# Substitutions in a minibinder against an OsmC-like protein

The target was an OsmC-like protein.

Target sequence: MTALATKTADPVDNGVNVDALLGVRAILPDTPEIAQFQWRTKVYWVNGTHSRSSVDTFYGFGKHQQHKTSFTYDSDHPLAFAAQDNGATPVEYVLVALGGCLTAGIASIAQQRNIRLHSVQATIEAAHDLHGILGADPDVRNGFSGVRVSYQINADATPEEIKALVAQSQKRSAVFDMLANPTDVTVDVC

Starting binder sequence: NPTVDRIRAIFKSRRERAETADPEELAAILNGKDPRFVRDVRAAVAGETKEQVADIFLQLLAER

All structures and effects described here came from computation, and none was measured in an experiment.

## Trial 1: Lys50Tyr

Lys50Tyr, in the binder's fourth helix, was predicted to impair binding severely. Lysine had rested against the target's Thr31 and Glu33 and formed a salt bridge with the latter. With tyrosine, the binder could no longer be placed reliably on the target. A rigid, uncharged ring may have been a poor replacement for a flexible, positive chain beside an acidic residue. The starting design remained the baseline.

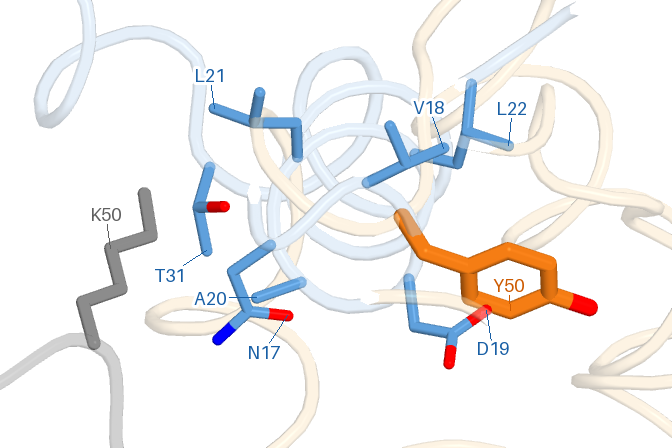
Lys50Tyr is shown with the variant laid onto the earlier design's pose, with the old side chain in gray, the new one in orange, and target residues Asn17 to Leu22 and Thr31 in blue. Throughout, dashed lines are the polar contacts of just the one model drawn; the discussion ignores those that don't recur across predictions.

## Trial 2: Lys33Asn

Lys33Asn, in the loop after the binder's second helix, was expected to leave affinity about the same. Lysine had sat near the target's Arg25, putting two positive charges close together. Asparagine made no consistent contact, while binder Arg42 gained one with target Ala26. Any repulsion had probably been weak, since removing it brought no clear benefit. The baseline was kept.

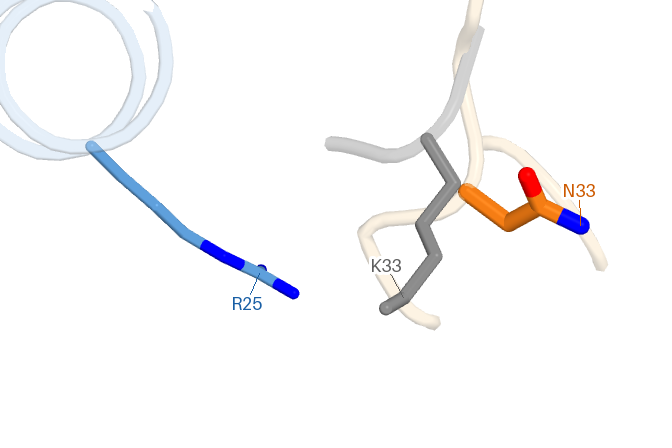
Lys33Asn is shown with target Arg25.

## Trial 3: Asn31Tyr

With Asn31Tyr, in the second helix, the binder was predicted to bind about as well as the baseline. The backbone of Asn31 had hydrogen-bonded to target Arg25, whereas tyrosine lay against target Arg113. Aromatic rings pair well with arginine, but here one contact seemed simply to replace another. The substitution was not retained.

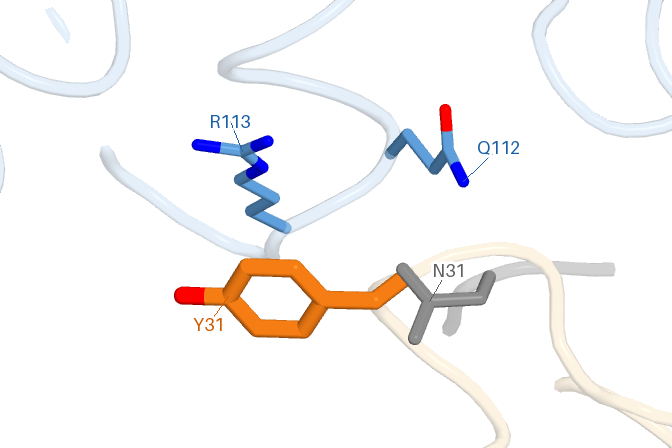
Asn31Tyr is shown with target Gln112 and Arg113.

## Trial 4: Phe37Glu + Leu58Tyr + Leu61Trp

Phe37Glu + Leu58Tyr + Leu61Trp was expected to reduce affinity sharply. Phe37, in the third helix, had covered target Leu22 and Gly23. In the fourth helix, Leu58 had touched target Phe61 and Lys63, and Leu61 had nestled among target Ala20, Leu21, Val24 and Phe61.

The variant had no dependable bound structure. Placing a charge on a nonpolar surface and enlarging two closely fitted side chains could each have been costly, and their shares could not be separated here. The baseline stood.

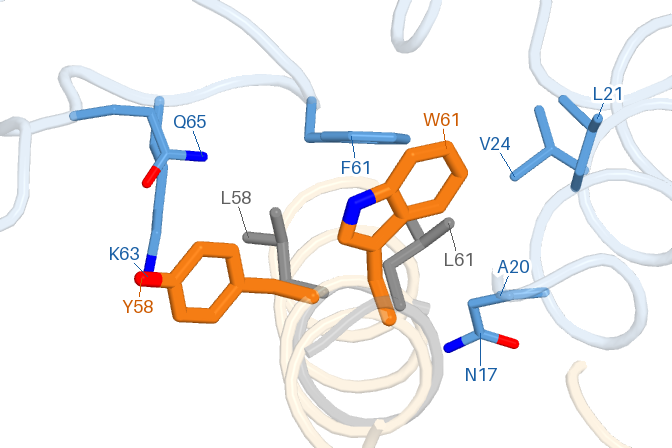
Leu61Trp and Leu58Tyr are shown with target Asn17, Ala20, Leu21, Val24, Phe61, Lys63 and Gln65.

## Trial 5: Phe11Gln + Arg15Leu + Glu63Tyr

Phe11Gln + Arg15Leu + Glu63Tyr was predicted to bind far worse. In the binder's first helix, Phe11 had leaned on target Asp19 and Ala20, and Arg15 had formed a salt bridge with Asp19. Near the binder's C-terminus, the backbone of Glu63 had hydrogen-bonded to target Asn17.

How the variant would sit on the target was uncertain. Losing both an aromatic contact and a charge partner around Asp19 was a plausible cause, though Tyr63 might also have contributed. All three were discarded.

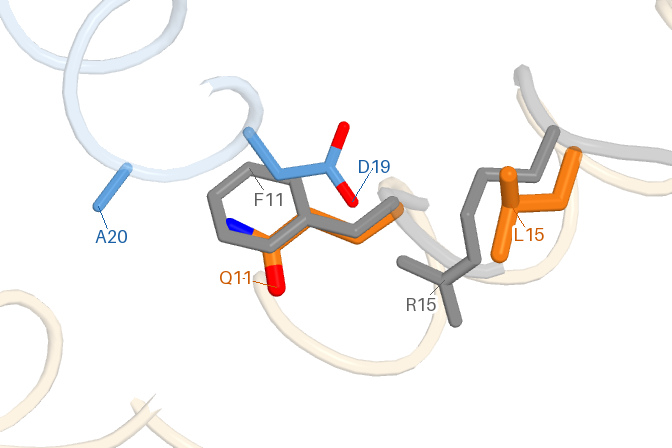
Phe11Gln and Arg15Leu are shown with target Asp19 and Ala20.

## Trial 6: Arg15His + Val53Met + Phe57Tyr

Arg15His + Val53Met + Phe57Tyr was predicted to impair binding greatly. Arg15 had paired with target Asp19. In the fourth helix, Val53 had met target Ile27, and Phe57 had spread across Gly23, Val24 and Ile27 of the same target helix.

No trustworthy arrangement of the complex emerged. Histidine is shorter than arginine and mostly neutral, methionine is longer than valine, and tyrosine brings a hydroxyl to a nonpolar patch. Any of these could have disturbed the fit, and the baseline was unchanged.

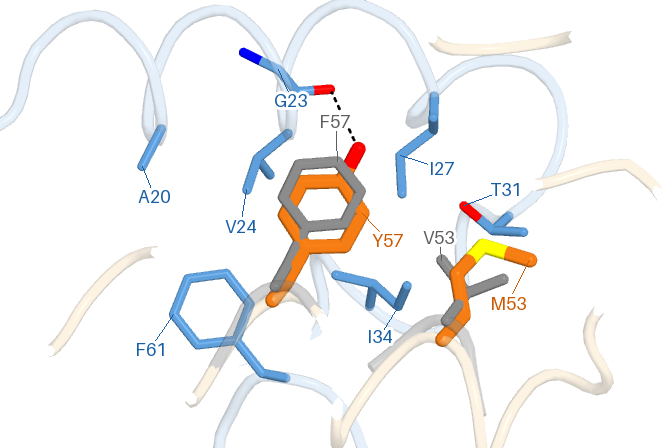
Phe57Tyr and Val53Met are shown with target Ala20, Gly23, Val24, Ile27, Thr31, Ile34 and Phe61.

## Trial 7: Leu58Tyr

Leu58Tyr alone was expected to reduce affinity. Leucine's contacts with target Phe61 and Lys63 gave way to a contact between tyrosine and target Gln65, suggesting that the ring could not settle where leucine had. The effect was milder than in trial 4, so the other substitutions there had probably added to the loss. Leucine was kept.

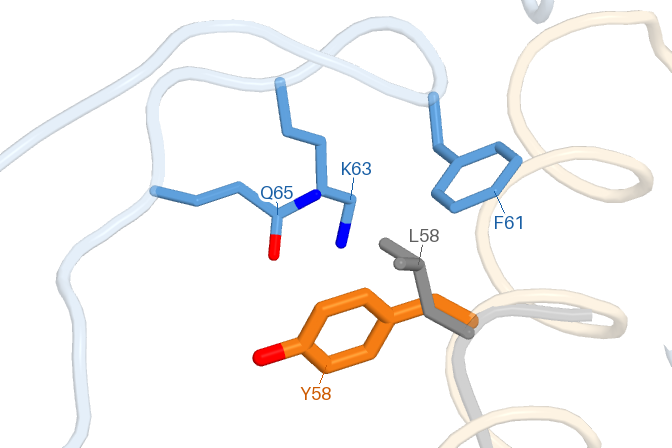
Leu58Tyr is shown with target Phe61, Lys63 and Gln65.

## Trial 8: Leu60Val

The binder carrying Leu60Val, late in the fourth helix, was predicted to bind worse. Both residues made the same backbone hydrogen bond to target Asn17, so the contacts did not explain the result. Valine branches close to the backbone and suits helices less well than leucine, which may have mattered. The baseline kept Leu60.

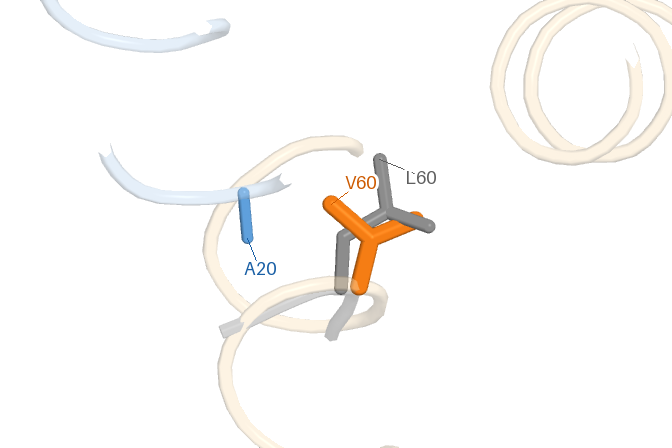
Leu60Val is shown with target Ala20.

## Trial 9: Leu58Met

Leu58Met was predicted to make little difference to binding. Methionine preserved leucine's contacts with target Phe61 and Lys63 and also reached Gln65. Set beside the tyrosine result, this suggested that staying against Phe61 and Lys63 mattered more than touching Gln65, and that an aliphatic chain did so more easily than a ring. The substitution was not adopted.

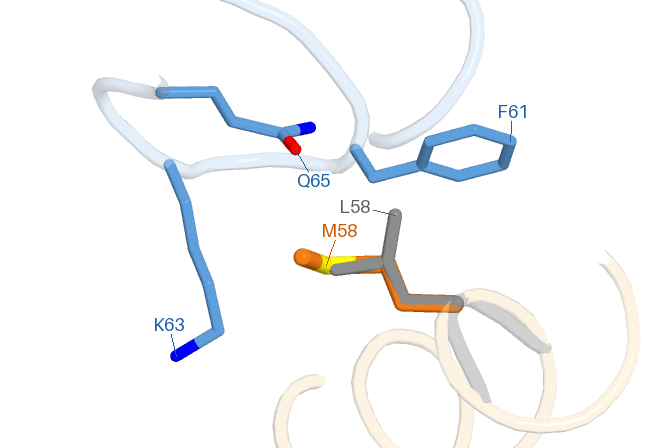
Leu58Met is shown with target Phe61, Lys63 and Gln65.

## Trial 10: Leu30Arg

Leu30Arg, in the second helix, was predicted to improve binding. Leucine had made a backbone hydrogen bond to target Gln112 and had lain against Arg113. Arginine kept both interactions and extended to target Asn114.

A long chain with a polar tip plausibly suited this polar end of a target helix better than leucine did. No salt bridge appeared, so the benefit seemed to come from reach rather than charge pairing. This variant became the baseline.

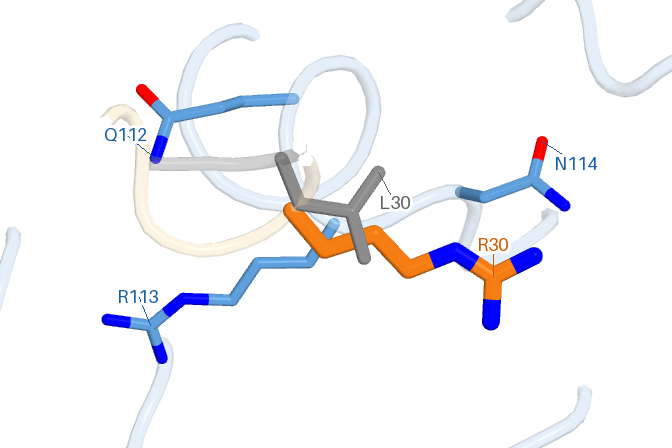
Leu30Arg is shown with target Gln112, Arg113 and Asn114.

## Trial 11: Phe11Leu + Arg14Gly + Glu63Lys

Phe11Leu + Arg14Gly + Glu63Lys was expected to reduce affinity drastically. In the baseline, Phe11 covered target Asp19 and Ala20, Arg14 bridged to Asp19 and touched Leu22, and the backbone of Glu63 bonded to target Asn17.

The variant's position on the target could not be established. Glycine removed a charge partner and may have loosened the first helix, but a smaller residue at 11 and a reversed charge at 63 came with it. None was carried forward.

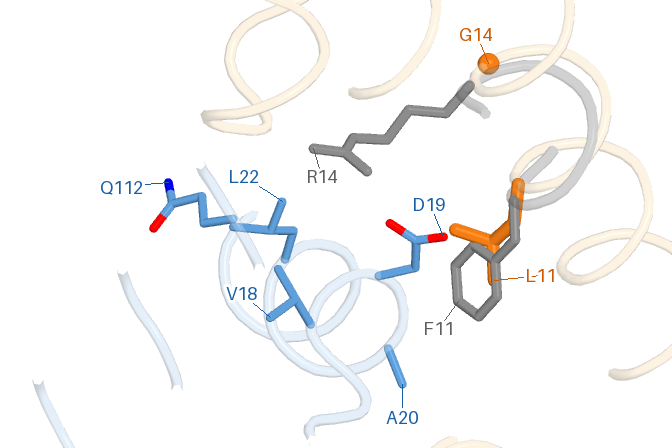
Phe11Leu and Arg14Gly are shown with target Val18, Asp19, Ala20, Leu22 and Gln112.

## Trial 12: Arg14Trp + Arg15Lys + Val41Thr

Arg14Trp + Arg15Lys + Val41Thr was predicted to bind much worse than the baseline. Trp14 still touched target Asp19 and Leu22 but could not form arginine's salt bridge. Lys15 retained its bridge to Asp19, and Thr41, in the third helix, met target Ala26 as valine had.

The missing charge pair was the most visible difference, although a hydroxyl beside nonpolar Ala26 or the shorter lysine could also have been costly. The baseline was retained.

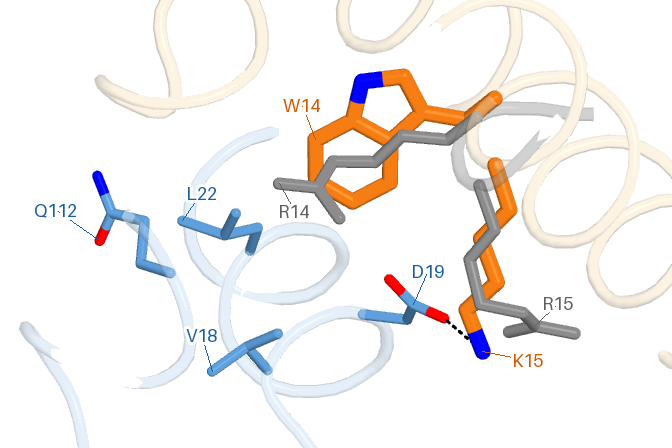
Arg14Trp and Arg15Lys are shown with target Val18, Asp19, Leu22 and Gln112.

## Trial 13: Asn31Tyr

Asn31Tyr, now alongside Arg30, was expected to have no clear effect on affinity. In this baseline, asparagine only grazed target Gln112 and Arg113. Tyrosine made fuller contact with Arg113, as in trial 3, but that contact apparently added little by itself. Asn31 stayed.

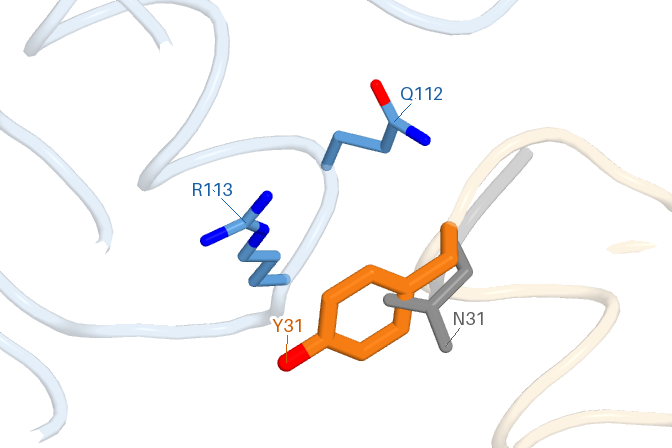
Asn31Tyr is shown with target Gln112 and Arg113.

## Trial 14: Glu19Ala + Asn31Gln + Ala54Gly

Glu19Ala + Asn31Gln + Ala54Gly was predicted to impair binding. Binder position 19, in the first helix, made no lasting target contact with either residue. Gln31 gained a backbone hydrogen bond to target Arg25. Ala54, in the fourth helix, had rested on target Phe61, whereas glycine only skimmed Phe61 and Ile34.

Elsewhere, binder Arg30 and Gly32 lost their backbone bonds to target Gln112 and Arg25, and Val53 lost contact with target Ile27. Binder Lys33 moved against the like-charged Arg25, and Leu61 gained a backbone bond to target Asn17. These scattered changes suggested a shifted fit that could not be traced to one substitution. The baseline held.

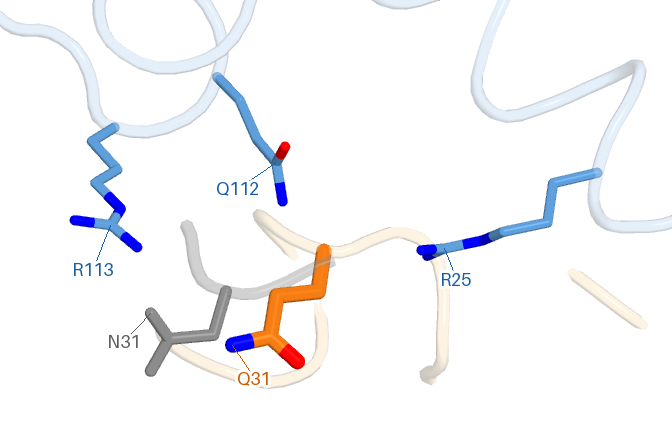
Asn31Gln is shown with target Arg25, Gln112 and Arg113.

## Trial 15: Arg15His + Asn31Asp + Phe57Leu

Arg15His + Asn31Asp + Phe57Leu was expected to reduce affinity. His15 touched and hydrogen-bonded to target Asp19 in place of arginine's salt bridge. Leu57 kept target Val24 and Ile27 but no longer reached Gly23. Asp31 made backbone hydrogen bonds to target Arg25 and Gln112, and binder Val45 gained contact with Ile27.

The new interactions may have been too little to offset the lost charge pair and smaller nonpolar cover. The set was dropped.

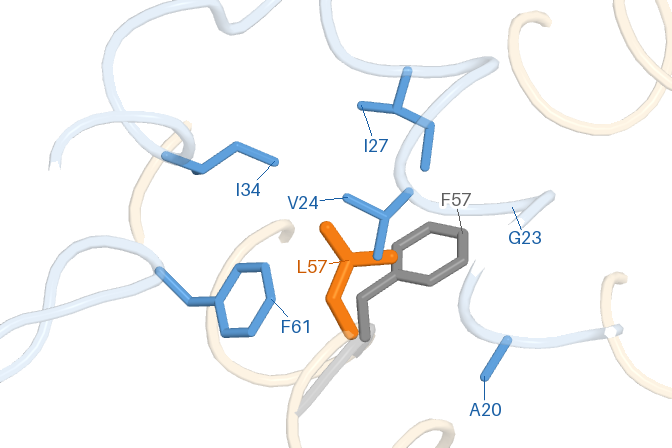
Phe57Leu is shown with target Ala20, Gly23, Val24, Ile27, Ile34 and Phe61.

## Trial 16: Asn31Tyr + Lys33Asn + Val38Glu

Asn31Tyr + Lys33Asn + Val38Glu was expected to enhance affinity. Tyr31 again lay against target Arg113, and Asn33, like the lysine before it, only brushed target Arg25. In the third helix, Glu38 kept valine's contact with target Ala26 and added a salt bridge to Arg25. The backbone of binder Ile29 also gained a hydrogen bond to target Gln112.

Asn31Tyr and Lys33Asn had each made little difference alone, which made the new salt bridge an appealing explanation. Val38Glu was never tried separately, however, so the gain could be assigned only to the combination. All three entered the baseline.

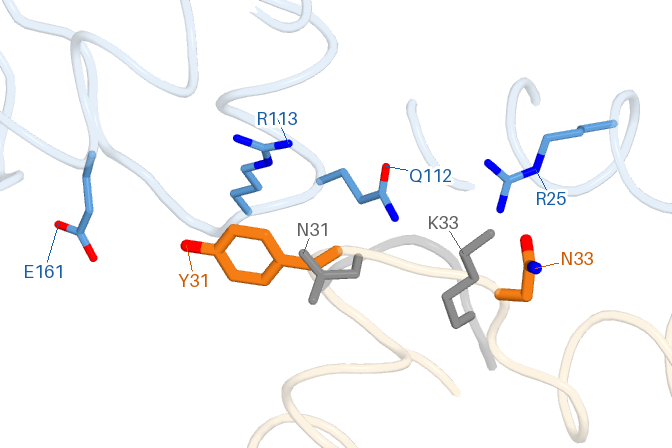
Asn31Tyr and Lys33Asn are shown with target Arg25, Gln112, Arg113 and Glu161.

## Trial 17: Arg14Lys + Phe37Met + Arg64Trp

Arg14Lys + Phe37Met + Arg64Trp was predicted to bind worse. Lys14 preserved the salt bridge to target Asp19, while Met37 kept target Leu22 but lost Gly23. At the binder's C-terminus, Arg64 had bridged to target Asp13 and touched Gly15. Tryptophan gave up that bridge, lay along target Gly15, Val16 and Asn17, and hydrogen-bonded to the Gly15 backbone.

Binder Gly32 also lost its bond to target Arg25, Val41 lost contact with target Ala26, and Arg42 exchanged a hydrogen bond to the Ala26 backbone for simple contact. The broader reach of tryptophan apparently did not make up for these combined losses, and the baseline remained.

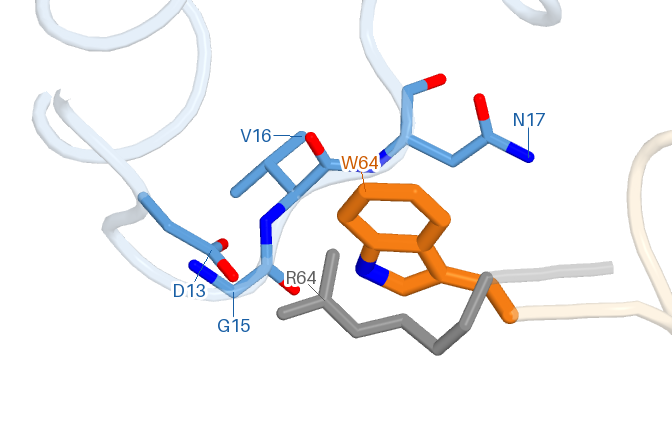
Arg64Trp is shown with target Asp13, Gly15, Val16 and Asn17.

## The resulting design

The best design was that of trial 16, carrying Leu30Arg + Asn31Tyr + Lys33Asn + Val38Glu. It was predicted to bind far better than the starting design, and its interface was modelled with confidence.

Final binder sequence: NPTVDRIRAIFKSRRERAETADPEELAAIRYGNDPRFERDVRAAVAGETKEQVADIFLQLLAER

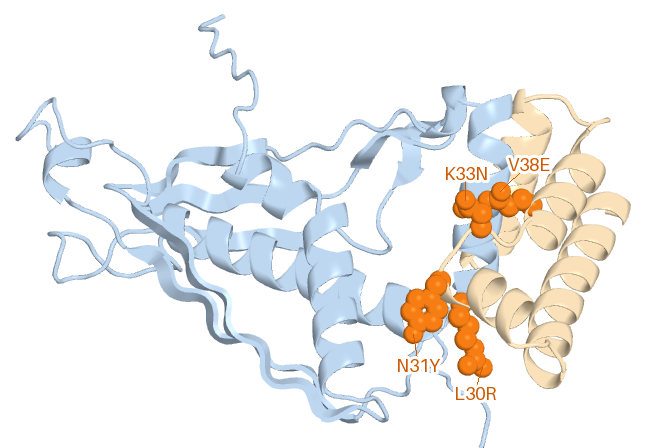
The whole final complex is shown with the target in pale blue, the binder in pale orange, and the side chains that differ from the start as orange spheres.

## What this target wants from a binder

The predictions favored nonpolar cover over the target helix from Ala20 to Ile27 and the neighbouring target Phe61. Binder Phe11, Phe37, Val41, Val53, Phe57, Leu58 and Leu61 supplied it. Flat rings at 37 and 57 reached target Gly23, which methionine and leucine, respectively, did not. Position 58 tolerated leucine or methionine.

Around this patch, the predictions favored complementary charges: binder Arg14 and Arg15 for target Asp19, Glu38 for target Arg25, Asp55 for target Lys63, and Arg64 for target Asp13. The long, polar Arg30 suited target Gln112 to Asn114 and was the only substitution predicted to improve binding on its own. Binder positions 31 and 33 appeared more forgiving.

The clearest things to avoid were tyrosine at binder positions 50 and 58 and valine at 60, each predicted to impair binding alone. Lys50 no longer bridged to target Glu33 in the final model, so its shape may have mattered as much as its charge. Removing a positive charge near target Asp19, or making the nonpolar contacts smaller, bulkier or more polar, was also disfavored, though that evidence came largely from combined substitutions.